Helical minibinder designs against a Lachnospiraceae ASCH domain protein

The target is an ASCH domain-containing protein from Lachnospiraceae. Its site is a patch of strands and loops bordered by a helical stretch bearing acidic and aromatic side chains.

Target sequence: MDRAFIVKEHWGNLILDGSKPWEIRGTGTQVRGRVGVIFSGTGMIQGSVEIVGSSLLLREDFDMFRKYHHIPGEFDSLPYGEPHIWYLKEAIRFTEPIPYRHPQGAVIWVNLSKGERKE

Starting binder, 67 residues: MKGMNKKEKKKERKKIIKQLLVQIREAIASIEKLLKAKGTKKDKKQIPDFLAQIIAQTRYIMYLLAQ

In silico complex, binder last:
Amino acid sequence: MDRAFIVKEHWGNLILDGSKPWEIRGTGTQVRGRVGVIFSGTGMIQGSVEIVGSSLLLREDFDMFRKYHHIPGEFDSLPYGEPHIWYLKEAIRFTEPIPYRHPQGAVIWVNLSKGERKE
Amino acid sequence: MKGMNKKEKKKERKKIIKQLLVQIREAIASIEKLLKAKGTKKDKKQIPDFLAQIIAQTRYIMYLLAQ
């Protein structure tokens, strides 16, 4: 596990409970495999999840699969011009969250490489 | 796809469709594995999640083909 993504605690709890297999973001991702889940503002990796794919979110699927993304309201109210799905599987909540060093300016992704700080 | 001409957009759409087909094939393989295994309730719960992914990605392929 060499990277983690940052998510607000409410959404992060749904992800780690396995209740939210669709994470909605403003862009797609090419990241695959097991990644850490950081709750924004905690300084901690709270668990991990498998990213298995990504694709554009269409209105029909926003409406049909609300139970997978948990976002209330209308598709047009999303704060993204081209919302994308990150497909999540096999969420694991850690019994002891893991401290990490938050890189300056990290907003979405954190590189967890040992002994190396990105640029 | 901003800044692309018509030919470049068509090439990019075909690239995206190929990537989606790979992801769909992997999701199908995951479902087949879950159906063969003596799994837990948690393992069987994942089959609908993979099916929802396949539906959404198939709809996106249809959207791209209609462009």
């Amino acid at each position: 596990m060499d990277r983690a993504f940052i998510v607000k605690e409410h959404w992060g709890n749904l992800i780690l409970d396995g209740s939210k297999p669709w994470e909605i973001r403003g862009t797609g991702t090419q990241v695959r495999g097991r990644v850490g889940v950081i709750f924004s503002g905690t300084g901690m990796i709270q668990g991990s999840v498998e990213i298995v794919g990504s694709s554009l979110l269409l209105r029909e699927d926003f409406d049909m699969f609300r139970k997978y993304h948990h976002i209330p309201g209308e598709f047009d109210s999303l704060p993204y011009g081209e919302p994308h799905i990150w497909y999540l599987k096999e969420a694991i909540r850690f019994t002891e969250p893991i401290p990490y060093r938050h890189p300056q300016g990290a907003v979405i992704w954190v590189n967890l490489s040992k002994g190396e700080r990105k640029e | 796809m901003k800044g692309m001409n018509k030919k470049e957009k068509k090439k990019e759409r075909k690239k995206i469709i190929k990537q989606l087909l790979v992801q769909i094939r992997e999701a199908i393989a995951s479902i087949e594995k879950l159906l063969k295994a003596k799994g837990t309730k948690k393992d069987k719960k994942q089959i609908p999640d993979f099916l929802a992914q396949i539906i959404a990605q198939t709809r996106y392929i249809m959207y791209l083909l209609a462009q």

The binder engages mainly through helix 2. Its A52 and I55 lie against target F65, A56 against target W22 and D61, and Y63 against target L58, while its R59 forms a salt bridge with target D61. Helix 1 reaches a target strand through Q23. The structures are computed, and every effect on binding is a judgement drawn from a predicted interface, with nothing measured. Each design is built from and compared with the best so far, called the reference, and all replacements are in the binder.

1. Q to M at position 53 and Q to L at position 57 together have a positive predicted effect. Both positions still meet target Y87, and M53 also reaches target V52, so nonpolar side chains probably suit this patch. Binder D49 leaves target P21 and takes over hydrogen bonding to target Y68 from the binder's P48 backbone. This becomes the reference.

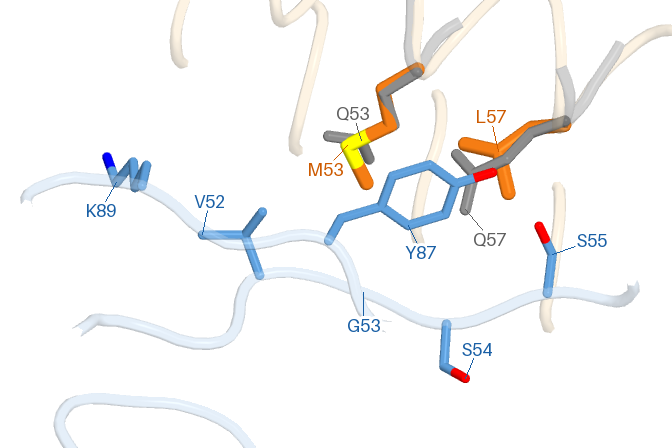
Q to M at position 53 and Q to L at position 57 near target V52 and Y87, with old side chains gray, new ones orange and target residues blue. Here and below, any dashes link polar atoms that lie close in one sampled model; the text counts only contacts that most of the models share.

2. Q to Y at position 23 with Y to E at position 60 is expected to hurt badly. In the reference, Q23 hydrogen bonds to the backbone of target S54, and Y60 rests on target S55 and L56. The variant cannot be placed reliably, perhaps because both footholds on this strand are disturbed.

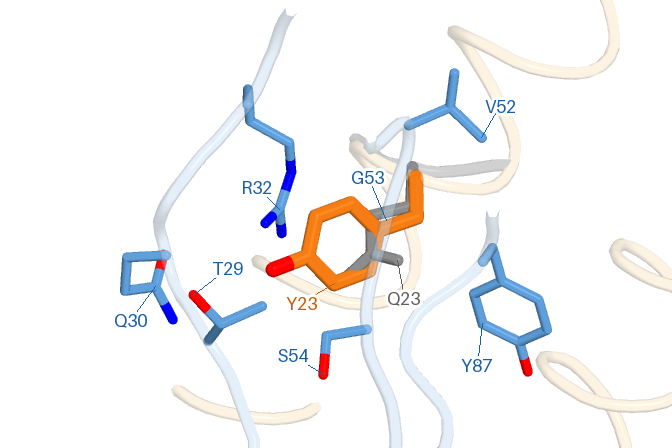
Q to Y at position 23, overlaid on the reference pose near target G53 and S54.

3. For A to G at position 56 and Y to R at position 60, the predicted effect is strongly negative. The binding geometry becomes uncertain. Glycine removes the methyl group facing target W22 and D61 and tends to loosen helices, while arginine replaces the ring on the target strand. Either could be responsible.

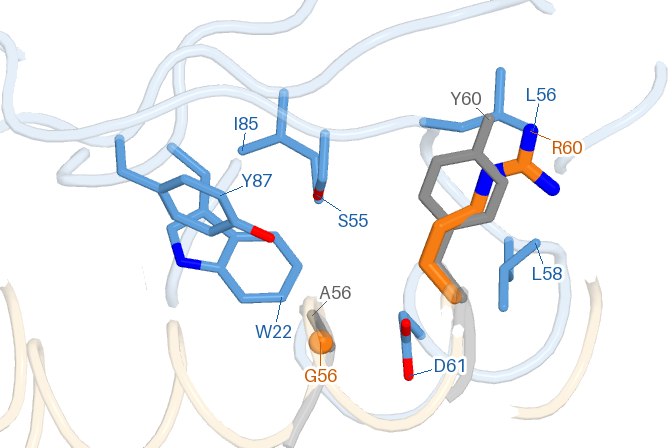
A to G at position 56 and Y to R at position 60, with target W22, L56 and D61.

4. This design combines S to I at position 30, A to L at position 56, R to P at position 59 and Y to L at position 60, and is expected to hurt greatly. No dependable pose emerges. Proline is a natural suspect, since it disrupts helices and cannot pair with target D61, but it is not tested alone.

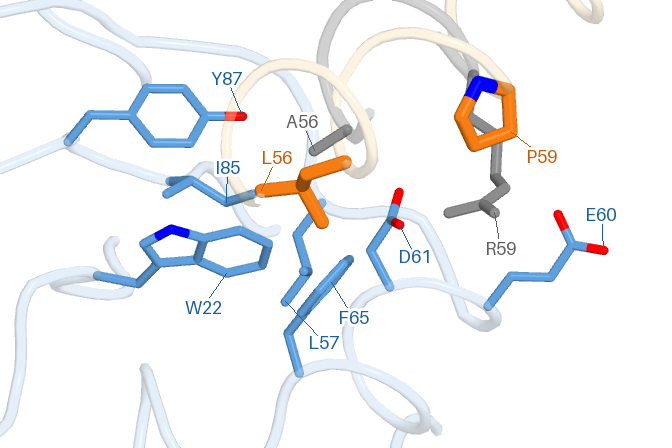
R to P at position 59 and A to L at position 56, overlaid on the reference pose near target W22 and D61.

5. D to Q at position 49 is expected to help. The aspartate hydrogen bonds to target Y68, whereas glutamine gives up that bond and lies against both target P21 and Y68. A longer, neutral side chain seems to fit these rings better. The replacement is carried forward.

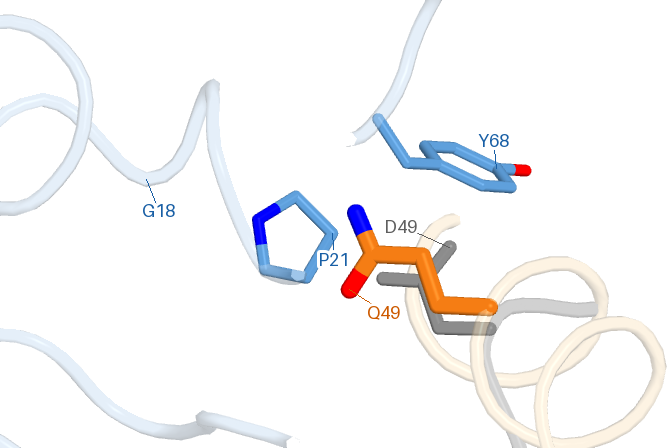
D to Q at position 49, beside target P21 and Y68.

6. Q to E at position 23 and P to K at position 48 leave predicted binding about the same. E23 keeps the bond to the target S54 backbone and adds a salt bridge with target R32, without evident net benefit. Position 48 only grazes target Y68 either way. The reference stands.

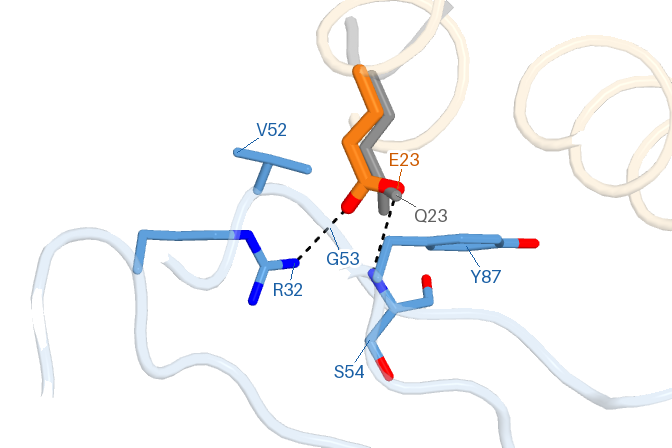
Q to E at position 23, with target R32, G53 and S54.

7. F to H at position 50 together with R to L at position 59 has a large negative predicted effect. In the reference, F50 leans on target K89, and R59 runs along target L58, E60 and D61. Losing the charge pair with D61 is a plausible cause, though the variant's placement is too uncertain to show it.

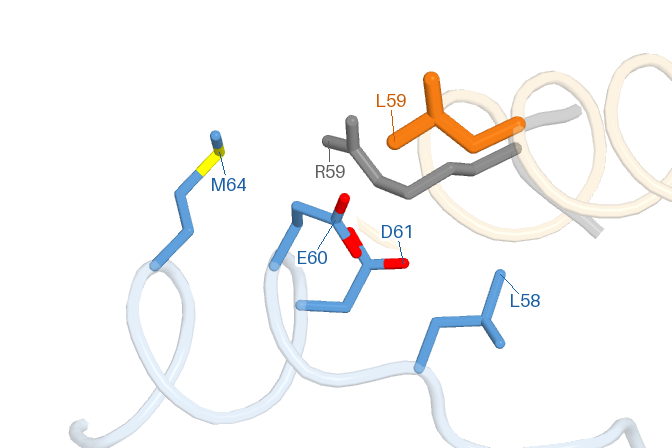
R to L at position 59, superposed on the reference pose by target L58, E60 and D61.

8. With L to I at position 20, P to F at position 48, F to I at position 50 and R to F at position 59, the predicted effect is strongly negative. There is no trustworthy model of the complex. L20 and P48 hardly meet the target in the reference, so suspicion again falls on losing F50 or R59.

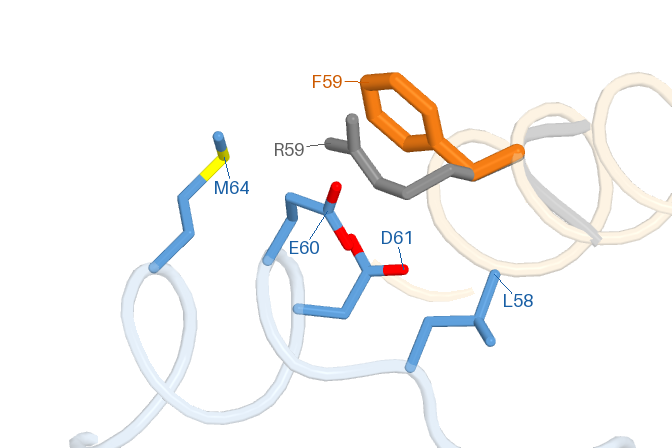
R to F at position 59, superposed on the reference pose by target E60, D61 and M64.

9. I to T at position 28, Q to E at position 49, M to Q at position 53 and Y to K at position 63 are jointly expected to hurt. Q53 loses methionine's reach to target V52, which may explain it. However, E49 also puts a charge against target P21 and Y68, as K63 does against target L56 and L58. Position 28 makes no lasting contact.

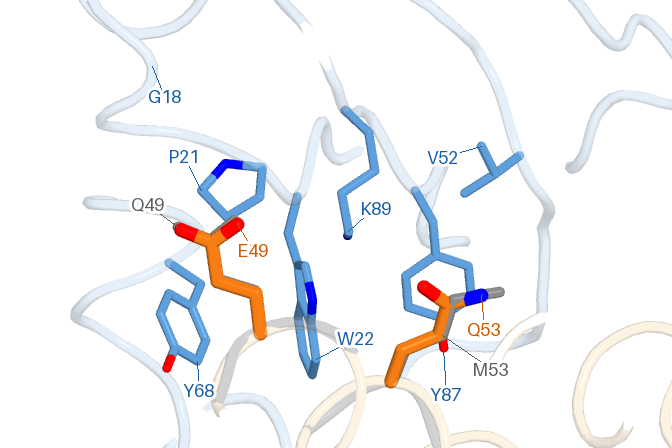
Q to E at position 49 and M to Q at position 53, among target P21, V52, Y68 and Y87.

10. A to S at position 66 is predicted to be neutral. Neither side chain engages the target consistently from this end of helix 2, and the alanine stays.

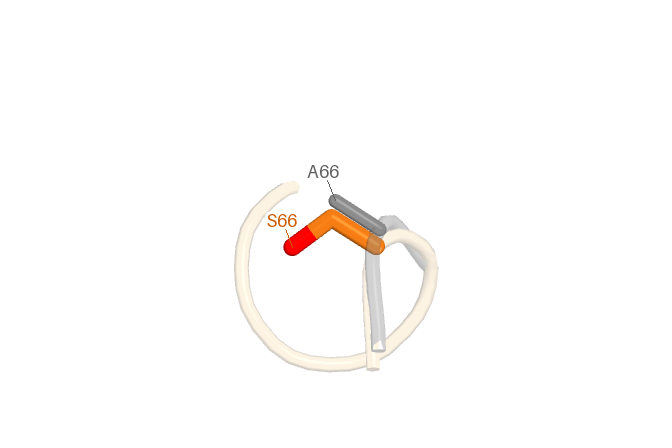
A to S at position 66, with no target residue near enough to draw.

11. Q to E at position 23, K to E at position 45, P to K at position 48 and Y to H at position 60 give a positive predicted effect. E23 pairs with target R32, and E45 gains a hydrogen bond to target Y68. H60 keeps tyrosine's packing and adds a bond to the target L56 backbone, while binder L20 and Y63 settle against target S55 and L56, respectively. Since the replacements at 23 and 48 are neutral together in design 6, those at 45 and 60 are the likelier contributors. All four enter the reference.

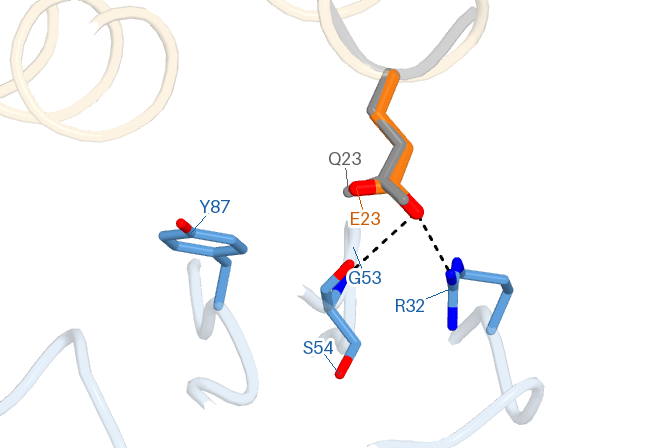
Q to E at position 23, near target R32, S54 and Y87.

12. L to E at position 20 makes little predicted difference. Glutamate only brushes target S55, where leucine packs. Binder E23 and H60 lose their bonds to the target backbone, while A56 gains contact with target Y87, suggesting that those bonds are not essential. The replacement is not kept.

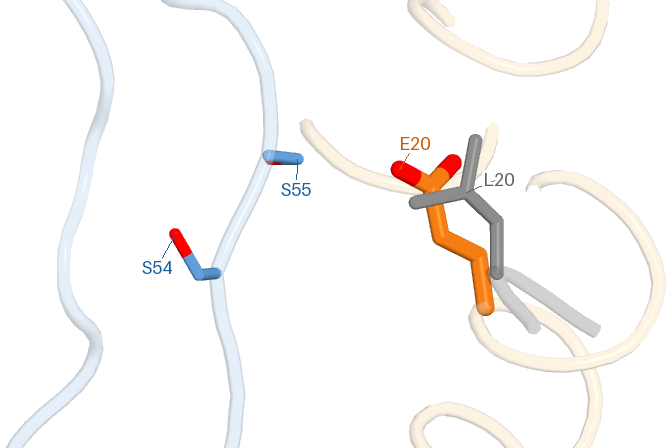
L to E at position 20, next to target S54 and S55.

13. Q to Y at position 46 is expected neither to help nor to hurt. Glutamine skims target K89 and tyrosine finds no stable partner, as might be expected at the rim of an interface. The reference keeps Q46.

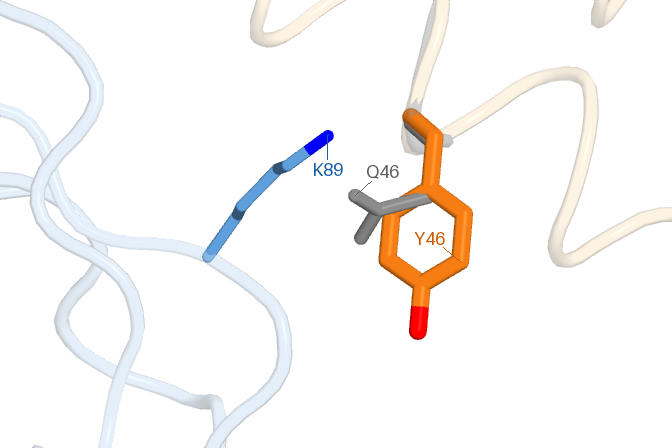
Q to Y at position 46, with target K89.

14. For E to R at position 23, E to Q at position 45, Q to S at position 49 and F to L at position 50, the predicted effect is negative. R23 sets a positive charge beside target R32 in place of the salt bridge, and Q45 loses the bond to target Y68. S49 scarcely reaches target P21 and Y68, and target K89 loses both F50's packing and a hydrogen bond that Q49 makes in the current reference. Repulsion and lost contact may both contribute.

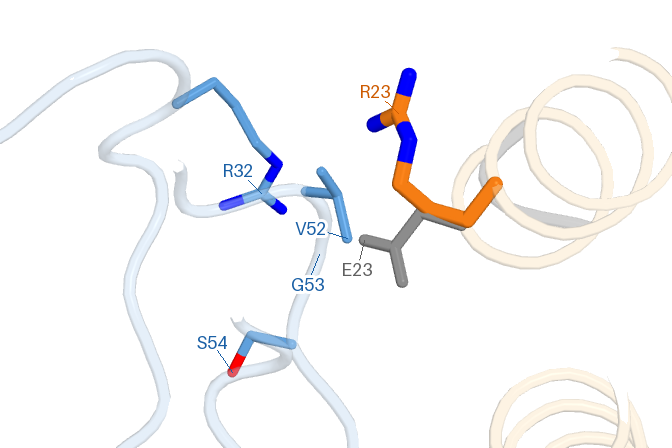
E to R at position 23, near target R32 and G53.

15. E to Q at position 23 with Q to I at position 46 has no appreciable predicted effect. Q23 gives up the salt bridge but retains the contacts with target G53 and S54, and I46 has no steady partner. Pairing with target R32 again looks optional. The reference is unchanged.

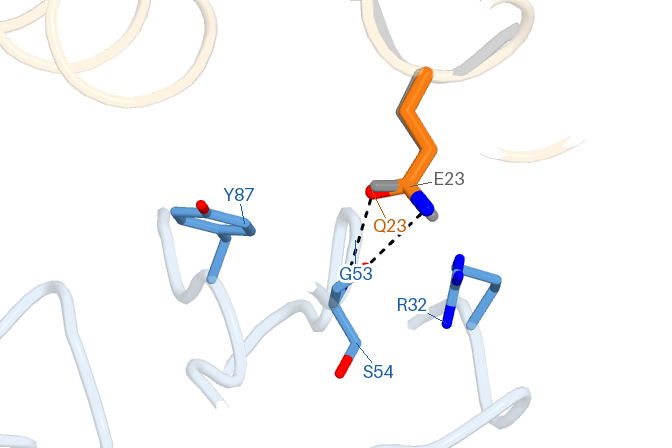
E to Q at position 23, alongside target R32, G53 and S54.

16. Q to H at position 19, L to E at position 20, E to R at position 23 and E to D at position 26 are expected to hurt. R23 again sits near target R32 and loses the strand contacts, and binder H60 loses its backbone bond. Positions 19 and 26 have little or no contact, and E20 alone is neutral, so arginine is the likeliest cause.

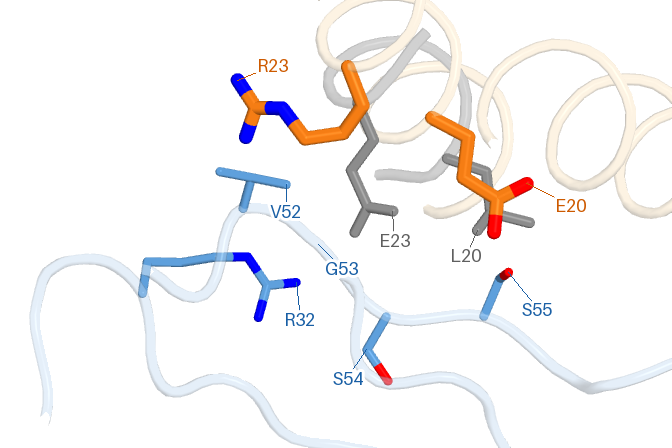
E to R at position 23 and L to E at position 20, with target R32, S54 and S55.

17. A to R at position 56 plus R to K at position 59 has a negative predicted effect. R56 forms a salt bridge with target D61, and K59 with target E60 and D61. Yet binder L20, A52 and I55 lose their packing against target S55, Y68 and F65, respectively. The bulk at 56 may prop the binder away from the surface.

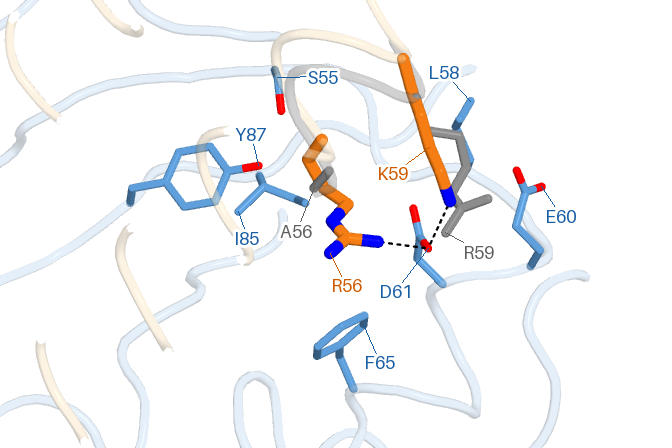
A to R at position 56 and R to K at position 59, by target E60, D61 and F65.

18. E to S at position 23, E to L at position 45, L to Y at position 57 and R to Q at position 59 are expected to hurt severely. The binder finds no well-defined placement. The charge facing target D61 is gone, and tyrosine might crowd target Y87 where leucine fits, but the causes cannot be separated.

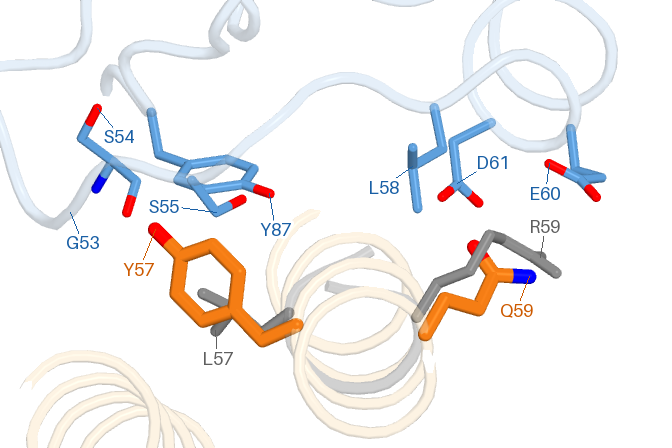
L to Y at position 57 and R to Q at position 59, overlaid on the reference pose near target D61 and Y87.

19. E to M at position 45 is essentially neutral in the prediction, and is not adopted. The hydrogen bond to target Y68 disappears at no evident cost. By elimination, H60 becomes the most plausible source of the gain in design 11, although it is never tested alone.

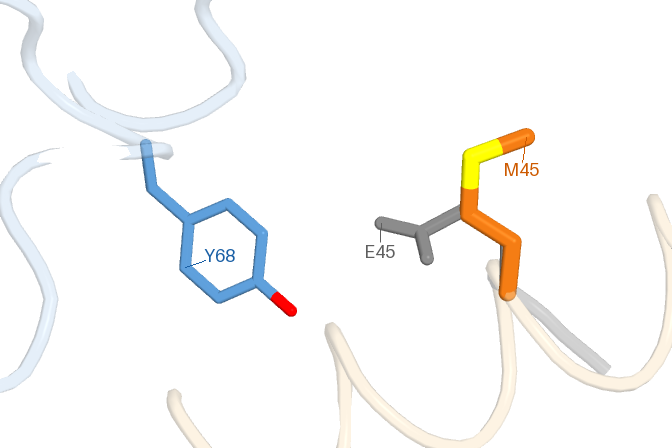
E to M at position 45, beside target Y68.

The best overall is design 11, whose modelled interface is confident and whose predicted binding is far better than that of the start. It carries E23, E45, K48, Q49, M53, L57 and H60.

Final sequence: MKGMNKKEKKKERKKIIKQLLVEIREAIASIEKLLKAKGTKKDKEQIKQFLAMIIALTRHIMYLLAQ

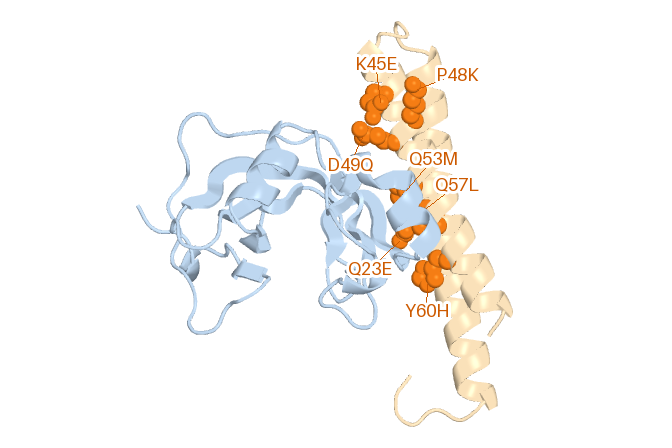
The whole final complex, with the target pale blue, the binder pale orange and side chains that differ from the start as orange spheres.

The predictions favor a binder whose second helix lies close against the target. They prefer glutamine to aspartate at 49, against target P21 and Y68, and the nonpolar pair M53 and L57 over the target's V52 and Y87 patch. A52 and I55 cover target F65 but are never varied. The better designs keep a small alanine at 56, arginine at 59 facing target D61, aromatic rings at 50 and 63, and histidine or tyrosine at 60 on target S55 and L56, though all of these preferences are inferred from combined replacements. On helix 1, either glutamate or glutamine at 23 serves the target S54 backbone.

The predictions argue against arginine at 23 beside target R32, glycine or bulky residues at 56, and loss of the ring at 60. Every design with an uncharged residue at 59 also fares far worse. Positions 20, 45, 46 and 66 tolerate the single replacements tried, and extra salt bridges appear to be a poor trade when they come at the expense of close packing.